The target is a DUF6841 domain-containing protein from Cyanophyceae.

Target sequence: MCNEIKEILNTFGAYIQAFNSLEPTKVLPFFHLPSMLITSTEVAVMEKPIEVLGVFAILMDDLKNKNFKESQIVGSLEVQQLSDNQGQVVGVAKRFDRSDAEIEHFGFTYTLRKVEDKWKIISGVLYESETLSNSKSLV

Starting antibody Fv, with heavy (H:) and light (L:) chains each numbered sequentially: VH: EVQLQQSGTVLARPGASVKMSCEASGYIYDRAIIHWVKQRPGQGLEWIGAIRTKDGSASYIQKFKGKAKLTAVTSTTSVYMELSSLTNEDSAVYYCTLIRPFVIMQYWGQGTLVTVSA VL: EIVLTQSPVTLSVTPGDSVSLSCRASRDGIVLMHWFQQTSHESPRLLIKYASDLVSGIPSRFSGSGSGTDFTLSINSVETEDFGMYFCQQLGYRSSTFGGGTKLEIK

Predicted starting complex, target first:
């Protein structure tokens, strides 16, 4: 595994742990500005730090209301370096409440861009995991 | 463009119940939440509760538990608020607002005036 | 639940004065603080989002500042159309809180 693939994987893992804290300020450093979060129904364009904080504050408030405990990656991640400064992470996540019941699950495709020697998330696409859940390893 | 249309003015007697509606039009998201806000004449804004249109799940501030009941019609953009056991303190304008989580936009209805009088 | 306390309750000023309205939260870490204006029986109008971002179309004499527990709405050189009620809001997905309001009145 090349050093850049390891760095992308480490960055994404740290992002997941930061998200589990439900503190928007801890998620902000992982994002490129501008960046996007994309679902089947919405596109969030985040050009300023406060917009990243706002999007995640709302998402995290929803999860707090659902008694969120943590997110876990299901199976393996597909990690690719697409160029010297572009990378991609594809996988499936599940969210659990404090009773260890599943709240939700989803597939994701994150694109990252390397800026000043740090990998930053520039887009996240979230979708129904069934298109990925029937697949073998995504590597 | 998102627009919220609320039902018309209600005149009610003490002890009665009233049911008002809020209908969203335009582009509606599966994570959309409708908030309800009370404003008595000359007073500030008071948050009542919220309901998700997709599944009808509702939450309320403690003061309005048992006073307000929020419902949604499945697979529509319409929500309802019912106020029970009306008193003069319930005379107010009631607003619905819609929250879009990913664009952090808040849209307001025009308000429903409720007047409770003997 | 978060409590927002606005001060002063009433602020009487002459057009041309510069003013500051305060909103204090009962706990820190507030990210989504918004400011609204209501000058009649109409629905509130959003002025400032995220504590400091001026909404498109709102005059530049309005500005917002603060973080954590202390937030301020400033109006530089009050104009006659500015008189009315001002509310701060902590926005949440499934809950929200408003301050009690500040009445900005002439004199």

Every structure and change in binding described here is a prediction, not a measurement.

Q: L:Gly29→Val: keep or toss, binding-wise?

A: Keep; predicted binding improves greatly, making this the best design so far. Neither side chain steadily touches the target from this spot in CDR-L1. Next door, L:Ile30 gains a contact with the target's Pro24 (target residues carry no prefix), while some packing elsewhere is lost. Valine may restrict a flexible loop, but the contacts alone don't explain the gain.

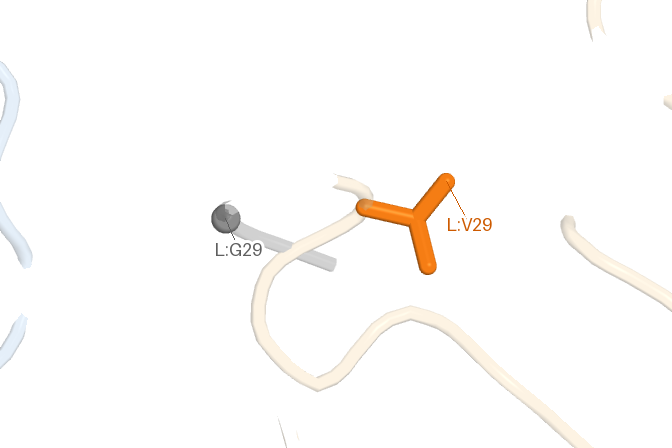
L:Gly29→Val, with the old side chain gray and the new one orange; target residues, blue in these close-ups, are too distant to appear. Here and below, any dashes link polar atoms that lie close in one sampled model; the description keeps to bonds found in a majority of the models.

Q: Is H:Phe102→Ile with L:Leu32→Ile an upgrade?

A: No, a large predicted downgrade, and both are dropped. H:Phe102 in CDR-H3 had rested against Glu42, Val55, Ile58 and Leu59, and L:Leu32 in CDR-L1 against Ala57 and Ile58. The mutant cannot be placed reliably on the target. Isoleucine is hydrophobic too, so shape probably matters, though either mutation could be responsible.

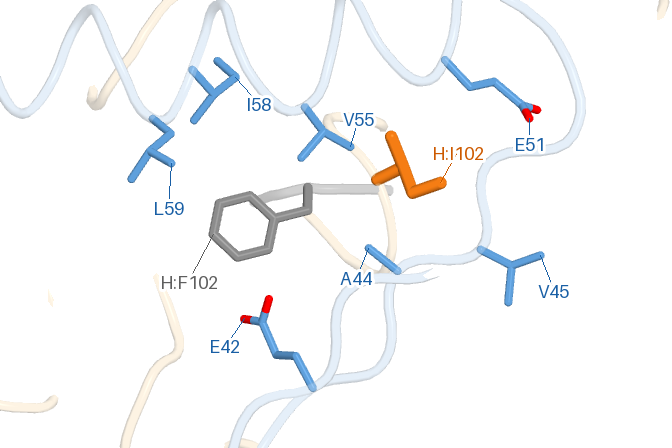
H:Phe102→Ile among target residues including Glu42, Val55, Ile58 and Leu59.

Q: Could H:Phe102→Tyr with L:Tyr50→Arg cost the binder some of its grip?

A: No, the predicted grip stays about as before, and neither is adopted. H:Tyr102 preserves the ring's packing, and its backbone hydrogen-bonds to Glu42. In CDR-L2, L:Tyr50 lay against Gly54 and Ile58, whereas arginine only grazes Ile50, Glu51 and Gly54. A gain and a loss may be cancelling.

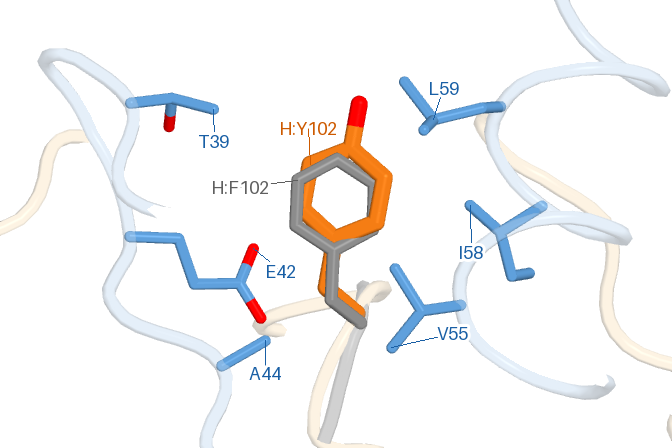
H:Phe102→Tyr with nearby target residues, including Glu42, Val55, Ile58 and Leu59.

Q: Weaker or stronger: the binder with L:Gly92→His?

A: Much weaker, by prediction, so glycine stays. This CDR-L3 residue only brushed Asp61, yet with histidine no dependable binding arrangement emerges. The loop, as it stands, may lack room for a side chain or need glycine's backbone freedom.

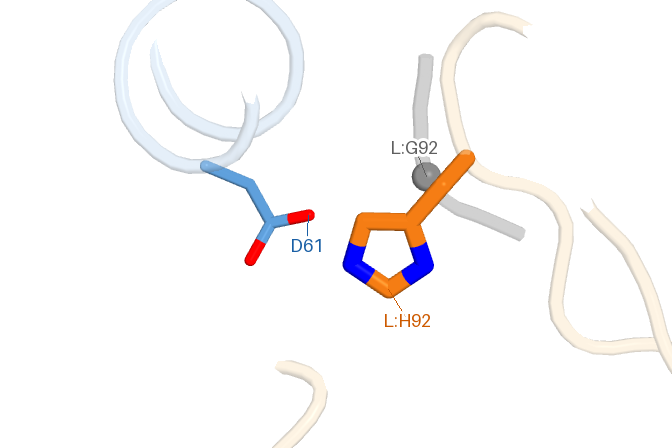
L:Gly92→His beside the target's Asp61.

Q: Does H:Arg31→Ser with L:Asp53→Tyr help or hurt?

A: It helps predicted binding, and both join the best design so far. In CDR-H1, serine touches Thr41 just as arginine did. In CDR-L2, aspartate formed a salt bridge with Lys48 but sat near the similarly charged Glu51; tyrosine lies against both. Relieving that repulsion plausibly contributes, although this round cannot divide the credit.

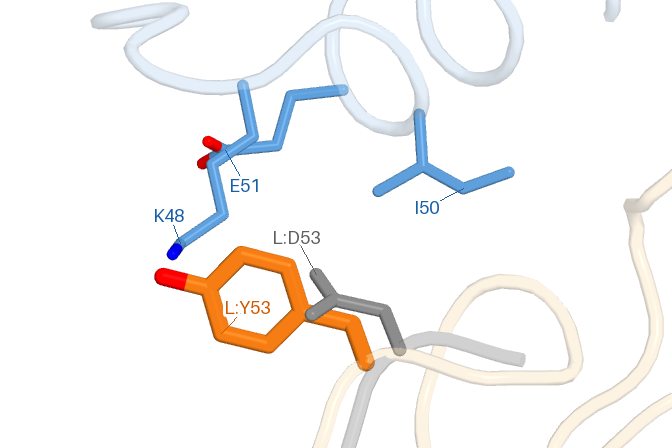
L:Asp53→Tyr near the target's Lys48, Ile50 and Glu51.

Q: H:Asp30→Thr with H:Arg100→Tyr: keep or toss?

A: Either, since predicted binding hardly changes; the best design so far stands. H:Asp30 in CDR-H1 skimmed Ser40 and Thr41, and threonine skims only Ser40. In CDR-H3, tyrosine retains arginine's packing against Glu42 but gives up its hydrogen bond to the Val43 backbone. A new contact between H:Tyr29 and Glu42 may compensate.

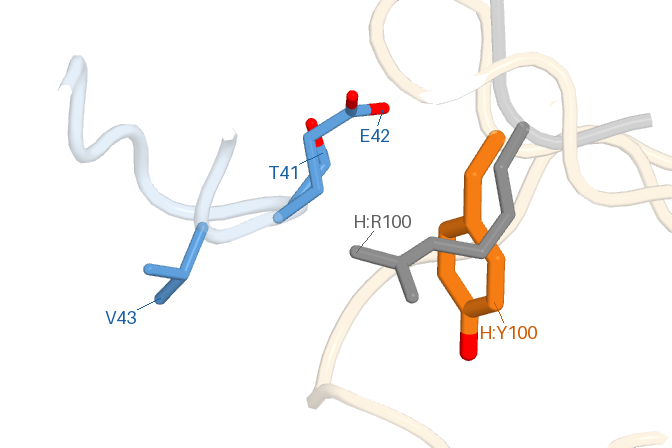
H:Arg100→Tyr alongside the target's Thr41, Glu42 and Val43.

Q: Is L:Ser52→Thr with L:Tyr53→Asn an upgrade?

A: No, more of a predicted sidegrade, and neither carries forward. At L:52 in CDR-L2, both side chains just reach Ile50. At L:53, asparagine trades tyrosine's packing on Lys48 and Glu51 for a hydrogen bond to Glu51. This suggests that being uncharged matters more here than having a ring.

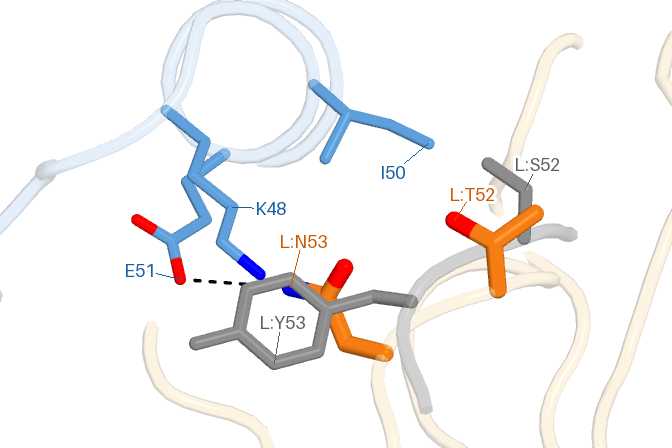
L:Ser52→Thr and L:Tyr53→Asn near the target's Lys48, Ile50 and Glu51.

Q: Could H:Val103→Ser loosen the binder's grip?

A: No, the predicted grip tightens, giving a new best design so far. Valine in CDR-H3 simply leaned on Ala44. Serine keeps that contact and hydrogen-bonds to Glu42 through both backbone and side chain, while H:Asp30 gains a backbone-to-backbone hydrogen bond with Ser40. A small hydroxyl group seems to suit this polar stretch of target strand better than valine's methyl groups do.

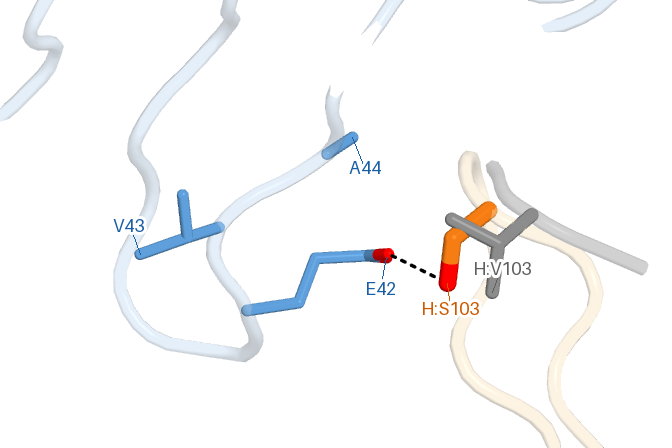
H:Val103→Ser next to the target's Glu42, Val43 and Ala44.

Q: Weaker or stronger: the binder with L:Gly92→Arg?

A: Far weaker in the prediction, and it is discarded. Glycine now lightly touches Ile58; arginine instead lands near Lys64, positive against positive. The binder shifts, parting L:Leu32 from Ala57, L:Tyr50 from Ile58 and L:Tyr53 from Glu51. Since histidine also fared badly, bulk or loop shape is a likelier common cause than charge.

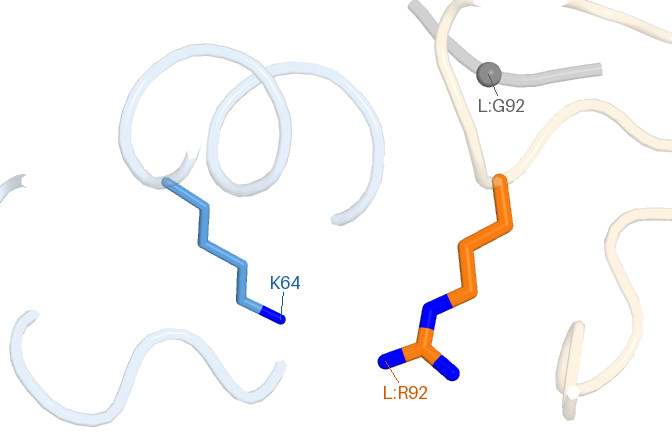
L:Gly92→Arg near the target's Lys64, with the old binder overlaid on the new pose.

Q: Does H:Ile33→Arg help or hurt?

A: It hurts predicted binding, so isoleucine remains. Neither residue makes lasting contact with the target from this CDR-H1 position. H:Ser31 loses its backbone hydrogen bond with Ser40, and L:Arg94 gains a salt bridge with Asp62 but approaches the positive Lys66. The effect looks indirect, perhaps through a disturbed CDR-H1.

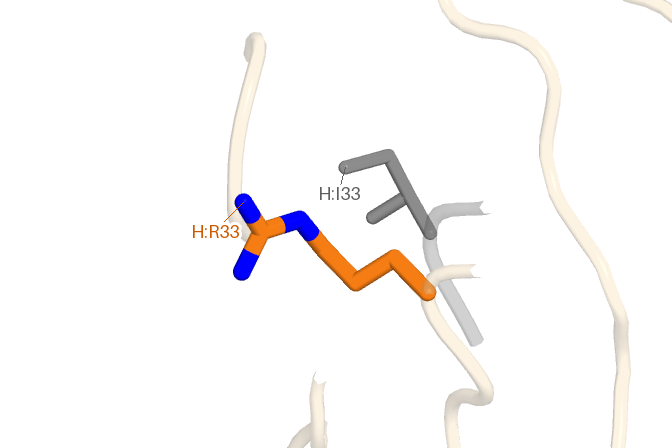
H:Ile33→Arg, with no target residue close enough to draw.

Q: H:Tyr29→Phe with L:Gly92→Arg: keep or toss?

A: Toss; predicted binding worsens sharply. In CDR-H1, phenylalanine keeps tyrosine's contact with Thr41 but not with Glu42. L:Arg92 leaves Ile58 for a salt bridge with Glu23 as the binder moves, and the backbone bonds from H:Asp30 and H:Ser31 to Ser40 disappear. The arginine was very costly alone, so little can be concluded about phenylalanine.

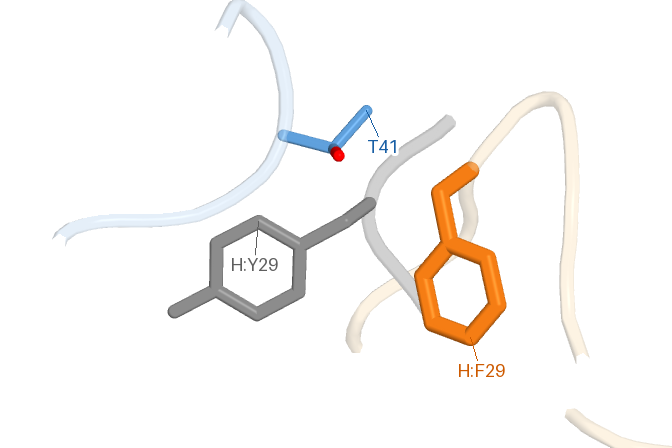
H:Tyr29→Phe by the target's Thr41, with the old binder overlaid on the new pose.

Q: Is L:Ser52→Ile an upgrade?

A: No, the prediction makes it a sidegrade, and serine is retained. Isoleucine turns a glancing touch on Ile50 into real hydrophobic packing, without evident benefit. This position probably lies too near the rim of the interface to matter much.

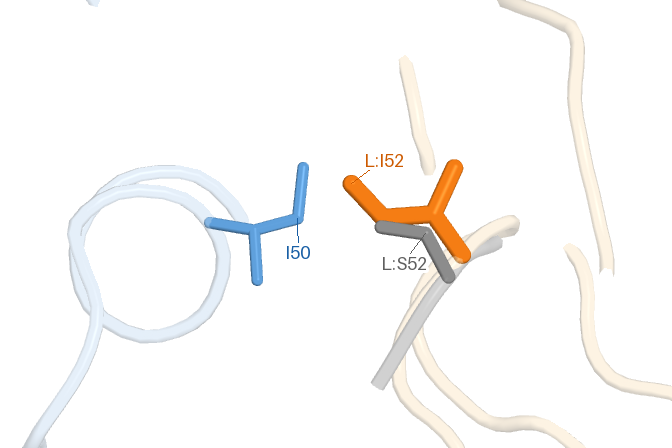
L:Ser52→Ile beside the target's Ile50.

Q: Could H:Asp30→Thr with L:Gly92→Arg cost the binder some of its grip?

A: Yes, the predicted grip loosens greatly, and both are rejected. Threonine loses aspartate's packing and backbone bond with Ser40. Instead of brushing Ile58, L:Arg92 pairs with Glu23 while sitting near Lys64. The binder is displaced, and H:Ser103 loses its hydrogen bonds to Glu42. Again the arginine could account for the decline, its salt bridge apparently a poor exchange for the original seating.

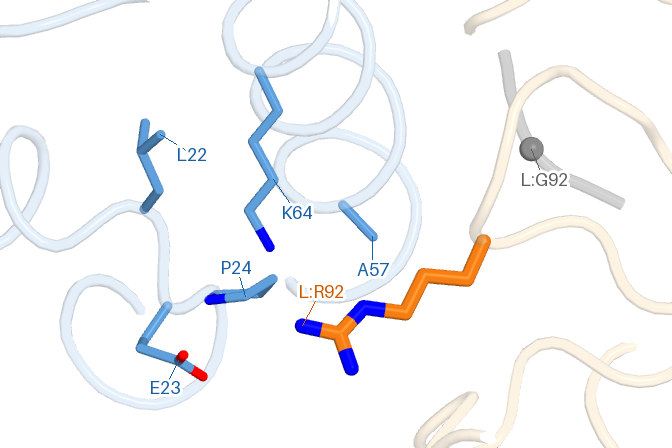
L:Gly92→Arg among target residues including Glu23, Ala57 and Lys64, with the old binder overlaid on the new pose.

Q: Weaker or stronger: the binder with L:Met33→Pro and L:Gly92→Arg?

A: Neither; predicted binding is about level, so the best design so far is unchanged. Neither methionine nor proline holds a contact with the target from L:33 in CDR-L1. Yet L:Arg92, replacing glycine's light touch on Ile58, now forms a salt bridge with Asp61, and the binder stays in place. Proline offsets the arginine's predicted cost, perhaps by reshaping CDR-L1 to make room.

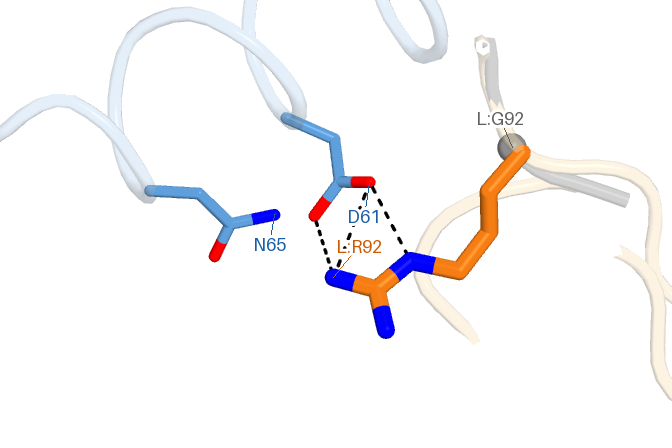
L:Gly92→Arg near the target's Asp61 and Asn65.

The best design overall carries L:Gly29→Val, H:Arg31→Ser, L:Asp53→Tyr and H:Val103→Ser. It has a confidently modelled interface and is predicted to bind far better than the starting antibody.

Final sequence: VH: EVQLQQSGTVLARPGASVKMSCEASGYIYDSAIIHWVKQRPGQGLEWIGAIRTKDGSASYIQKFKGKAKLTAVTSTTSVYMELSSLTNEDSAVYYCTLIRPFSIMQYWGQGTLVTVSA VL: EIVLTQSPVTLSVTPGDSVSLSCRASRDVIVLMHWFQQTSHESPRLLIKYASYLVSGIPSRFSGSGSGTDFTLSINSVETEDFGMYFCQQLGYRSSTFGGGTKLEIK

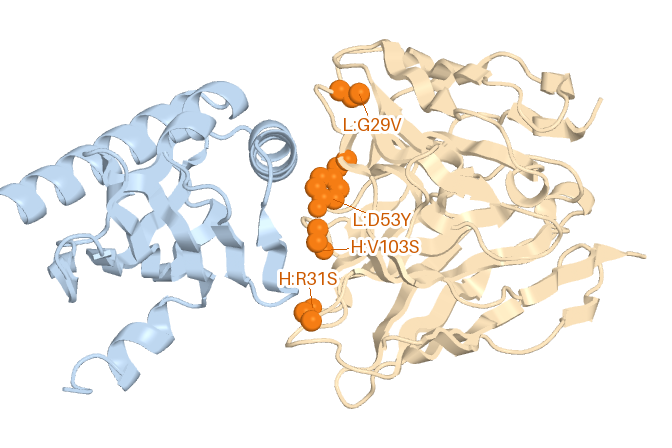
The final complex, with the target pale blue, the binder pale orange and the side chains that differ from the start as orange spheres.

Q: What does this target want from a binder?

A: The predictions favor an aromatic ring at H:102, covering the hydrophobic patch of Leu37, Val55, Ile58 and Leu59, with L:Val31, L:Leu32, L:Tyr50 and L:Tyr93 packed along the helix running through Ile50 and Ile58. The stretch from Ser40 to Glu42 calls for hydrogen bonds, supplied by a small polar serine at H:103, the H:Arg100 side chain and the backbones of H:30 and H:31. An uncharged residue appears preferable at L:53, facing Lys48 and Glu51, while H:Lys54 and L:Lys49 add salt bridges to Glu128 and Glu51.

Residues with little contact matter too: the predictions favor valine at L:29, isoleucine at H:33 and glycine at L:92. They argue against swapping H:Phe102 and L:Leu32 together for isoleucine, against arginine at H:33, and against bulk at L:92, which is tolerated only as arginine accompanied by L:Pro33, and then without gain.